Engineer: The target is a DUF6883 domain-containing protein from Verrucomicrobia subdivision 6, possibly just one domain of it: MSSHDWQIEKSKITDYLLNERHPQGKAKALWFQSHGFHRKKWRVLLNSIRALLENRESEVMTNSPFGCRIVIRGTIPTPQGNPVRIITVWQRDRQTLAPRLITAYPDRR

The starting design is a 67-residue minibinder: GEEEARRSEELDRRQPEVVIVLFDELPELEEHGRSGGAKRRIEELYDEIAARMRQVLARQAARAAAQ

Folding the sequences together gives this model.
């Protein structure tokens, strides 16, 4: 299945990953904001995550009763210029469905 | 004191690495976070990371204003 079909919802970016007031997302949002990402320009983060899917440094799949979790690590460009390494977590609920983005956050390396 | 101020400056310089290490703990805690105790620890970790990141952003803004 092509990565073009992987789902990145606008609300995941605007309401969670770049929402510094979200109870579970605020830490991630502040981190992305410190690298120049902004909610008003949410497409910049979307495009960076799309680029990650085309240049994956690693991909790990884990099966569970609830489907397949996919963890992809790689480096993304940032608006401040210095690239950063992140982890993205995806969920494929059924094999006939495209994976959907669950979260993204900084990678240790 | 003077020693405490020096340690605080060193911690600020290492803040990005500390934040990344704290993020690395989130997936394990979320995997085990069905209990009330684990849920509280996840929320505390998010709050700690957020507080550290707000300090990072404030320092960035202060340095930009000083230049």
């Amino acid at each position: 299945m092509s990565s073009h079909d992987w789902q990145i919802e606008k609300s995941k970016i605007t309401d969670y990953l770049l929402n510094e007031r979200h109870p579970q997302g605020k830490a991630k949002a502040l981190w992305f904001q410190s690298h120049g990402f902004h909610r008003k320009k949410w497409r910049v983060l979307l495009n960076s995550i799309r680029a990650l899917l085309e240049n994956r440094e690693s991909e790990v799949m884990t099966n569970s009763p609830f489907g397949c979790r996919i963890v992809i690590r790689g480096t993304i460009p940032t608006p401040q210029g210095n690239p950063v390494r992140i982890i993205t977590v995806w969920q494929r609920d059924r094999q006939t469905l495209a994976p959907r983005l669950i979260t993204a956050y900084p990678d240790r390396r | 004191g003077e020693e405490e101020a020096r340690r605080s400056e060193e911690l600020d310089r290492r803040q990005p690495e500390v934040v990344i290490v704290l993020f690395d703990e989130l997936p394990e805690l979320e995997e085990h976070g069905r209990s009330g105790g684990a849920k509280r620890r996840i929320e505390e970790l998010y709050d700690e990371i957020a507080a550290r990141m707000r300090q990072v952003l404030a320092r960035q803004a202060a340095r930009a204003a000083a230049q």

What is the site like?

Analyst: On the target, a helical stretch presents Lys26, Ala27, Lys28, Leu30, Trp31, Gln33, Ser34 and His35. Strands add Arg69, Tyr105 and Pro106, and loop residues include Glu20, Gln24 and Arg108. All structures and effects on binding here are computed, with nothing measured in an assay. The starting binder has no reliable placement on the target.

Engineer: What does changing Pro16 to Met do, in the binder's first helix?

Analyst: With the starting pose uncertain, Pro16 has no contacts to describe. The variant scores far above the start and becomes the current lead. Met16 rests against target Trp31 and His35. Proline disrupts helices, so the gain may come from a steadier helix, from a flexible nonpolar chain fitting against those rings, or both.

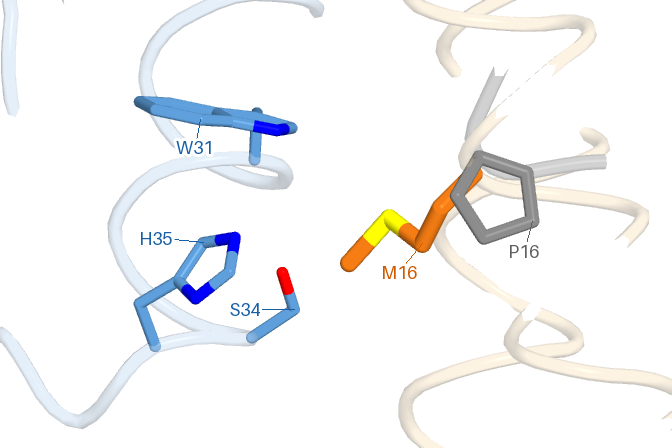
Pro16 to Met, with the old side chain gray, the new one orange, and target Trp31, Ser34 and His35 blue. Here and below, any dashes link polar atoms that lie close in one sampled model; the discussion ignores those that don't recur across predictions.

Engineer: And Glu31 to Leu, further along that helix?

Analyst: Binder Glu31 has no consistent partner in this lead. Predicted affinity is about the same, so the change is not kept. Leucine only grazes target Arg69, probably burying too little surface to matter.

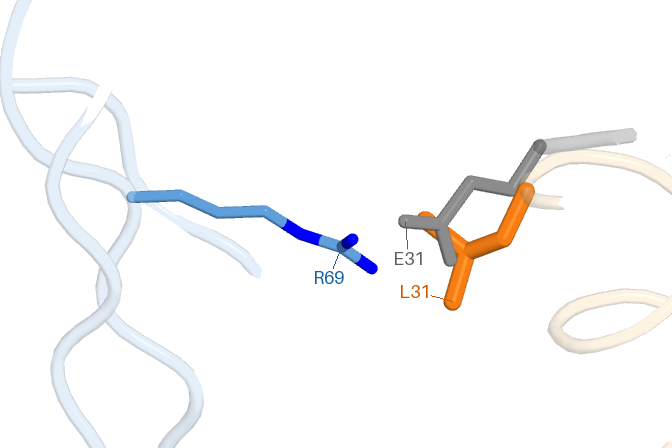
Glu31 to Leu, shown with target Arg69.

Engineer: What about Leu57 to Met together with Gln60 to Thr, in the second helix?

Analyst: Leu57 lies against target Leu30, Gln33 and Ser34, while Gln60 touches Ser34 and hydrogen-bonds to its backbone. The pair is predicted to weaken binding greatly and is dropped. Met57 keeps Leu30 and Ser34 but loses Gln33, Thr60 makes no lasting contact, and binder Met16 comes away from target Trp31 and His35. This whole end of the interface seems to loosen, though neither change can be blamed alone.

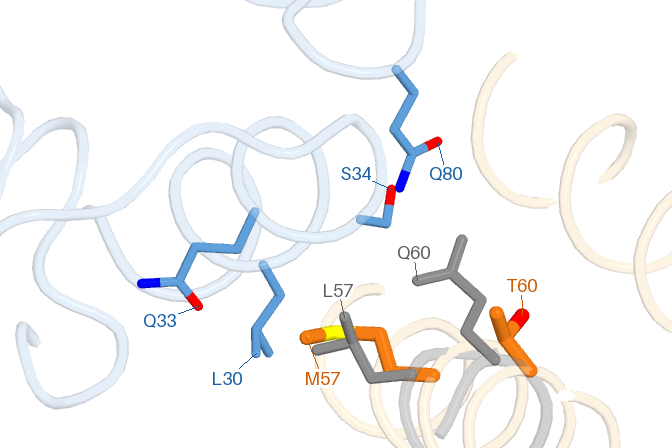
Leu57 to Met and Gln60 to Thr, with target Leu30, Gln33, Ser34 and Gln80.

Engineer: How does Ile20 to Leu fare, combined with Gly36 to Pro?

Analyst: Ile20, in the first helix, touches target Arg108, and Gly36, in the second, has no steady partner. Predicted affinity is higher, and both changes enter the current lead. Leu20 reaches target Pro106 as well as Arg108, and binder Val21 now meets Arg108 too. Pro36 still has no partner. Leucine may fit this patch better, or proline may stiffen the backbone, but their effects cannot be separated.

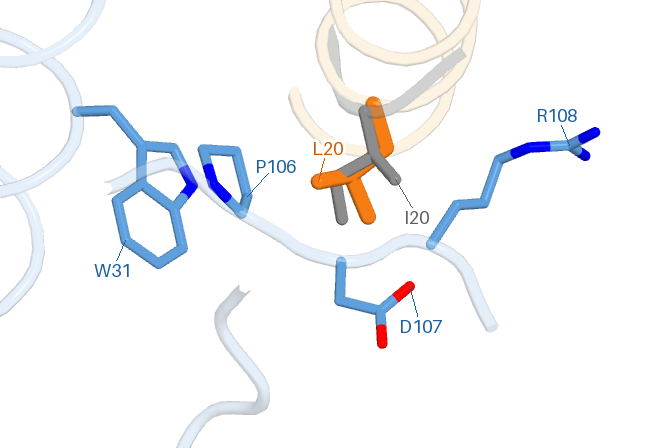
Ile20 to Leu, with target Trp31, Pro106, Asp107 and Arg108.

Engineer: What happens with Val19 to Ile, in the first helix?

Analyst: Val19 just brushes target Trp31. The variant scores about level with the current lead, which stays. Ile19 finds no stable contact, and binder Met16 loses target His35, suggesting that neither light contact at 19 nor the His35 contact is essential.

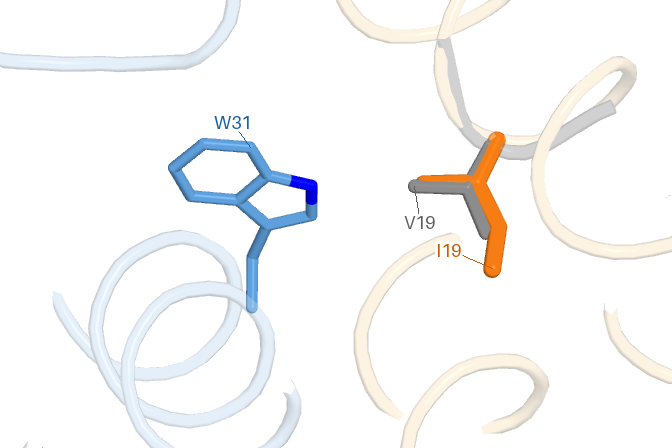
Val19 to Ile, shown with target Trp31.

Engineer: And Ile49 to Phe, in the second helix?

Analyst: Ile49 sits against target Ala27. Predicted affinity is far lower, and isoleucine stays. The binder can no longer be placed with confidence. A small alanine lets helices approach closely, so there may be no room for an aromatic ring.

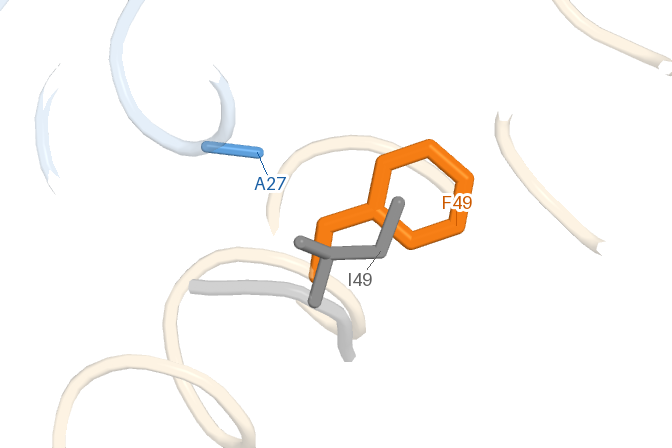
Ile49 to Phe, shown with target Ala27.

Engineer: What does Gln60 to Arg do?

Analyst: Gln60 touches target Ser34 and bonds to its backbone. Predicted binding is essentially unchanged, so the lead stands. Arginine, also a hydrogen-bond donor, keeps that bond. Binder Met16 loses target Trp31, and binder Leu57 loses target Leu30 and Gln33. The contacts don't explain why those losses cost so little.

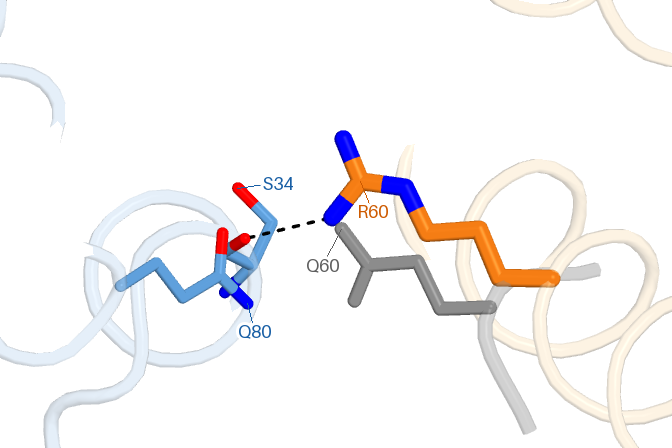
Gln60 to Arg, with target Ser34 and Gln80.

Engineer: How about Ile49 to Leu?

Analyst: This replaces the isoleucine on target Ala27 with its isomer. The variant scores below the current lead and is set aside. Leu49 still touches Ala27, so the difference probably lies in shape: isoleucine branches nearer the backbone and may fill the space more snugly.

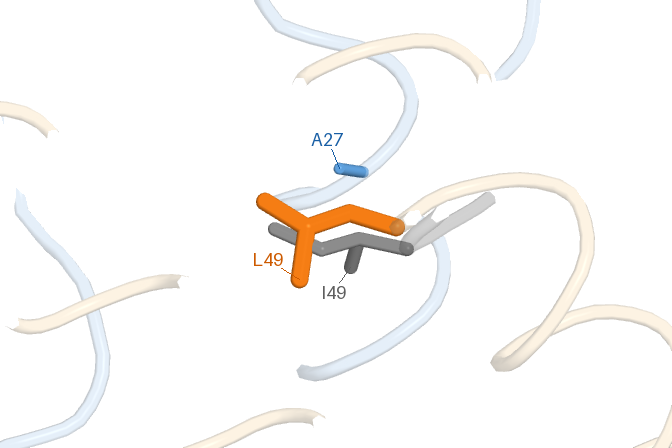
Ile49 to Leu, shown with target Ala27.

Engineer: What about Phe23 to Leu, in the first helix?

Analyst: Phe23 nestles among target Ala27, Lys28, Trp31, Tyr105 and Pro106, bridging helix and strand. The change is predicted to weaken binding sharply and is not carried forward. No reliable pose remains. Leucine is also nonpolar, but it likely lacks the reach and flat face needed to fill this pocket.

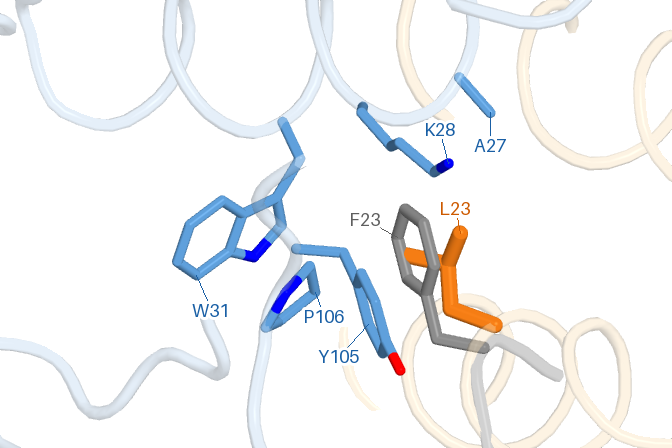
Phe23 to Leu, with target Ala27, Lys28, Trp31, Tyr105 and Pro106.

Engineer: And Lys39 to Arg, in the second helix?

Analyst: Lys39 makes no sustained contact with the target. Predicted affinity hardly moves, and the lead keeps lysine. Arginine finds no partner either and carries the same charge, so the interface presumably sees little difference.

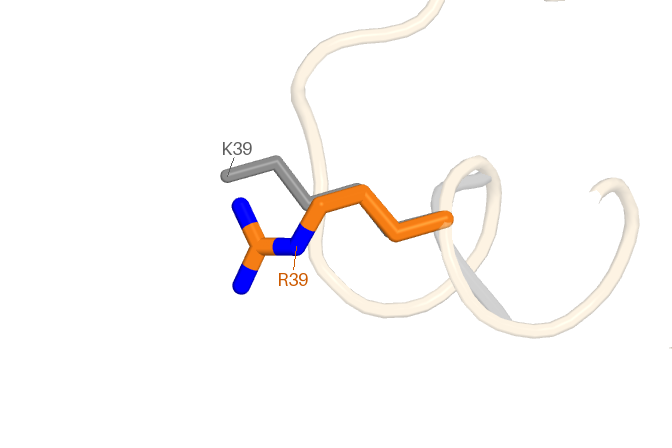
Lys39 to Arg, with no target residue near enough to draw.

Engineer: What comes of Tyr46 to Thr, in the same helix?

Analyst: Tyr46 leans on Gln24 in a target loop. This variant scores above the current lead and replaces it. Thr46 meets target Lys26 instead. Over on the first helix, binder Leu26 and Glu30 gain contact with target Tyr105, Glu30 also hydrogen-bonding to it, while binder Phe23 lets go of that ring. Removing bulk may let the binder settle differently, improving contacts well away from the change.

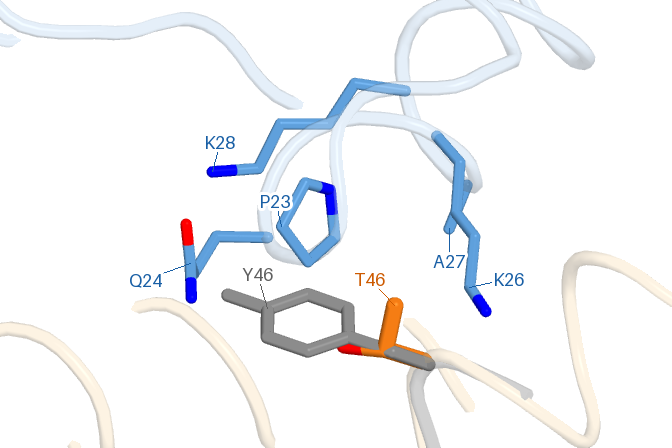
Tyr46 to Thr, with target Pro23, Gln24, Lys26, Ala27 and Lys28.

Engineer: On that lead, what about Phe23 to Leu with Arg54 to Tyr?

Analyst: Phe23 now touches target Ala27, Lys28, Trp31 and Pro106. Arg54, in the second helix, lies on target Leu30 and hydrogen-bonds to the backbone of target Glu20. Predicted affinity is lower, and neither change is kept.

Leu23 holds only Trp31 and Pro106, and Tyr54 keeps Leu30 without the hydrogen bond. Binder Leu20 gains target Trp31, but binder Leu26 and Glu30 lose target Tyr105. An underfilled pocket is again plausible. The drop is milder than for Phe23 to Leu alone, but the lead differs too, so Tyr54 cannot be credited.

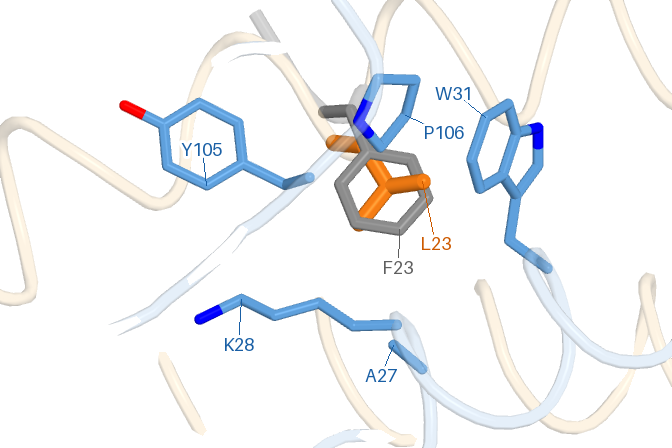
Phe23 to Leu, with target Ala27, Lys28, Trp31, Tyr105 and Pro106.

Engineer: How does Gln60 to Ala fare?

Analyst: Gln60 still has its contact and backbone hydrogen bond with target Ser34. The variant scores about even with the current lead, which is retained. Ala60 has no steady hold on the target, so the bond appears dispensable. That casts suspicion on Met57 in the earlier pair, although threonine, a poorer helix former than alanine, may have its own cost.

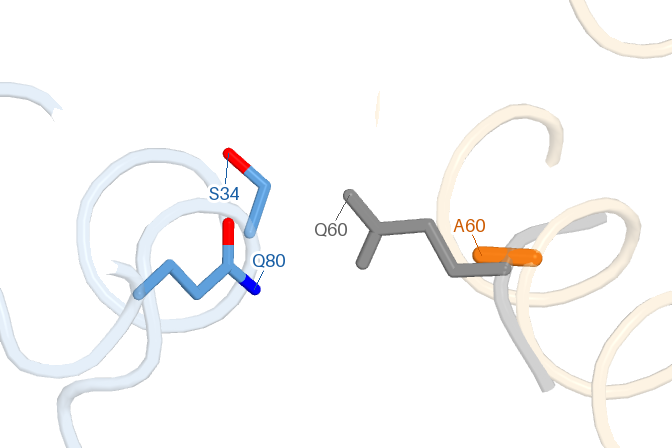
Gln60 to Ala, with target Ser34 and Gln80.

Engineer: And Leu57 to Ile?

Analyst: Leu57 covers target Leu30, Gln33 and Ser34. The change is predicted to leave binding much as it is, and leucine stays. Isoleucine reaches the same residues, so this patch seems to accept either branched shape, unlike the one facing binder position 49.

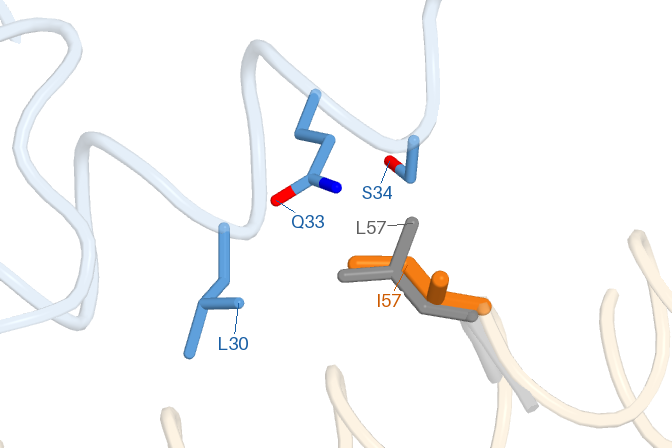
Leu57 to Ile, with target Leu30, Gln33 and Ser34.

Engineer: What does Glu31 to Ser do?

Analyst: In the current lead, binder Glu31 lies against target Arg69 and forms a salt bridge with it. Predicted affinity is about equal, so the lead stands. Serine only skims Arg69. The bridge may be worth little because water competes well for charges at the edge of an interface.

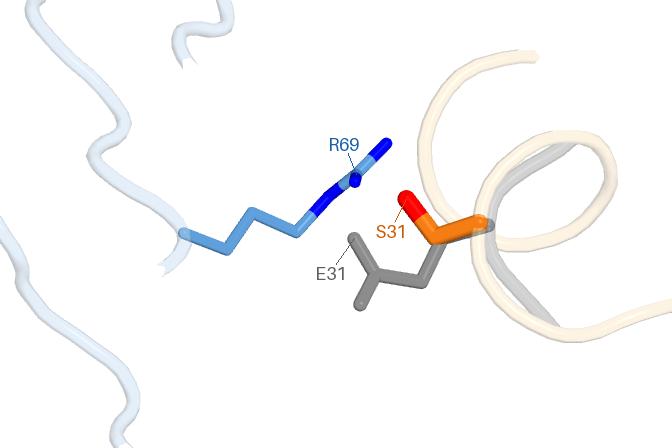
Glu31 to Ser, shown with target Arg69.

Engineer: What about Val21 to Ala, in the first helix?

Analyst: Val21 rests on target Arg108. The variant scores much like the current lead and is not adopted. Alanine keeps only a faint contact there. Valine's packing may add little, or alanine's preference for helices may offset the loss.

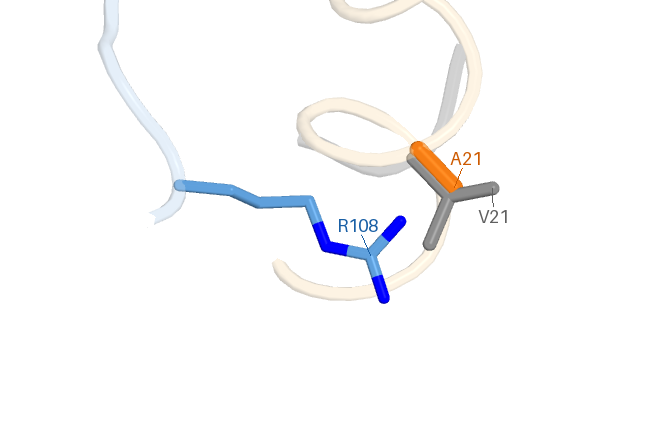
Val21 to Ala, shown with target Arg108.

Engineer: And Pro27 to Arg, also in the first helix?

Analyst: Pro27 sits against target Tyr105. No real shift in binding is predicted, and proline stays. Arg27 keeps Tyr105 and reaches target Ile87, but brings its positive charge near target Arg73. Binder Glu31 moves its packing from target Arg69 to Val89, and binder Leu26 loses Tyr105. The added contacts may be cancelled by repulsion and those losses.

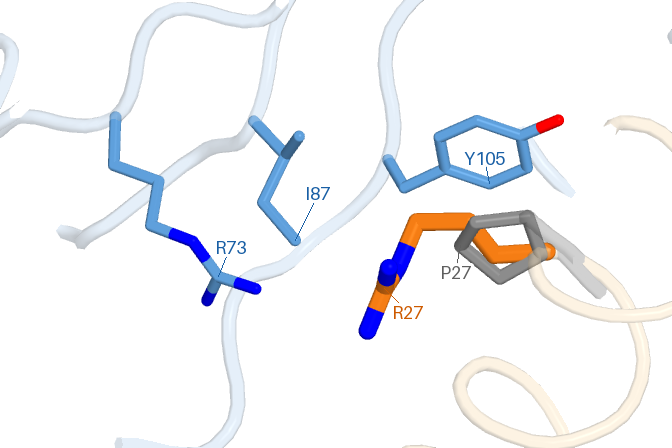
Pro27 to Arg, with target Arg73, Ile87 and Tyr105.

Engineer: What happens with Ile49 to Thr?

Analyst: Ile49 remains against target Ala27. The variant scores far below the current lead and is discarded. Thr49 still touches Ala27, as binder Ala50 now does. Binder Phe23 regains target Tyr105, while binder Leu26 and Glu30 lose it, hydrogen bond included. Threonine branches like isoleucine but is smaller and polar. Taken with phenylalanine and leucine, it suggests that size, shape and nonpolar character all matter here.

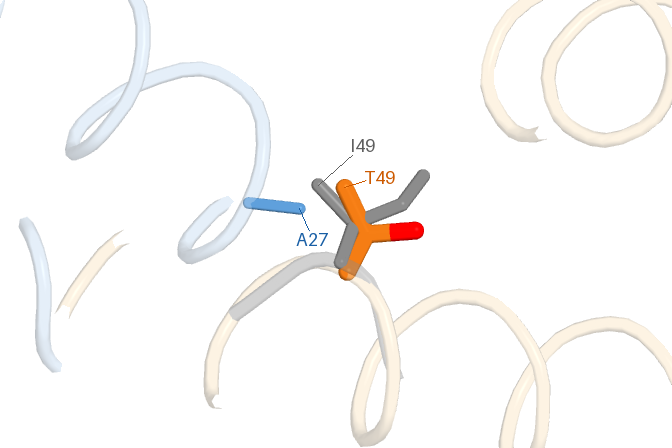
Ile49 to Thr, shown with target Ala27.

Engineer: Which design comes out best overall?

Analyst: The one carrying Pro16 to Met, Ile20 to Leu, Gly36 to Pro and Tyr46 to Thr. It scores far above the start, and its interface is predicted with confidence. Its sequence is: GEEEARRSEELDRRQMEVVLVLFDELPELEEHGRSPGAKRRIEELTDEIAARMRQVLARQAARAAAQ

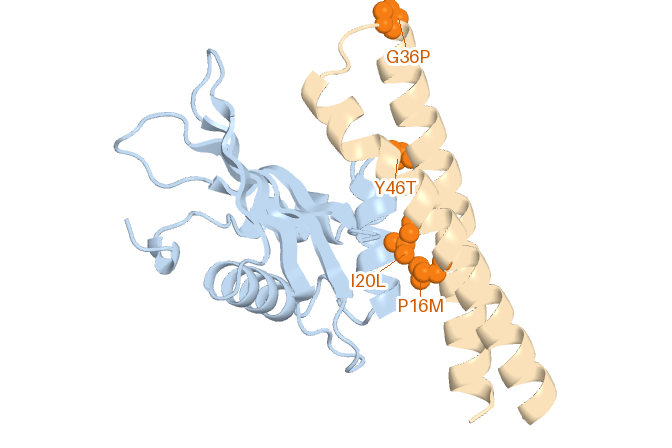
The whole complex, with the target pale blue, the binder pale orange, and side chains that differ from the start as orange spheres.

Engineer: So what does this target want from a binder?

Analyst: The predictions favor two helices laying closely fitted nonpolar side chains over target Ala27, Leu30 and Trp31. The clearest preferences in the binder are phenylalanine at 23, between the target's helix and Pro106, and isoleucine at 49, against Ala27. Binder Met53 covers Leu30 and Trp31, though no variant tests it, and position 57 takes leucine or isoleucine.

Around that core, they favor methionine over proline at 16, beside target Trp31, and the smaller threonine over tyrosine at 46, beside target Lys26. Leucine at 20 and proline at 36 are supported only as a pair.

Binder Asp24, Glu30 and Asp47 form modelled salt bridges with target Arg108, Lys28 and Lys26 respectively, but their worth is untested. The polar contacts of binder Glu31 and Gln60 can each go at little predicted cost, and positions 19, 21, 27 and 39 tolerate the changes tried.

The predictions argue against shrinking Phe23 to leucine, putting a bulkier, differently branched or polar residue at 49, and combining methionine at 57 with threonine at 60.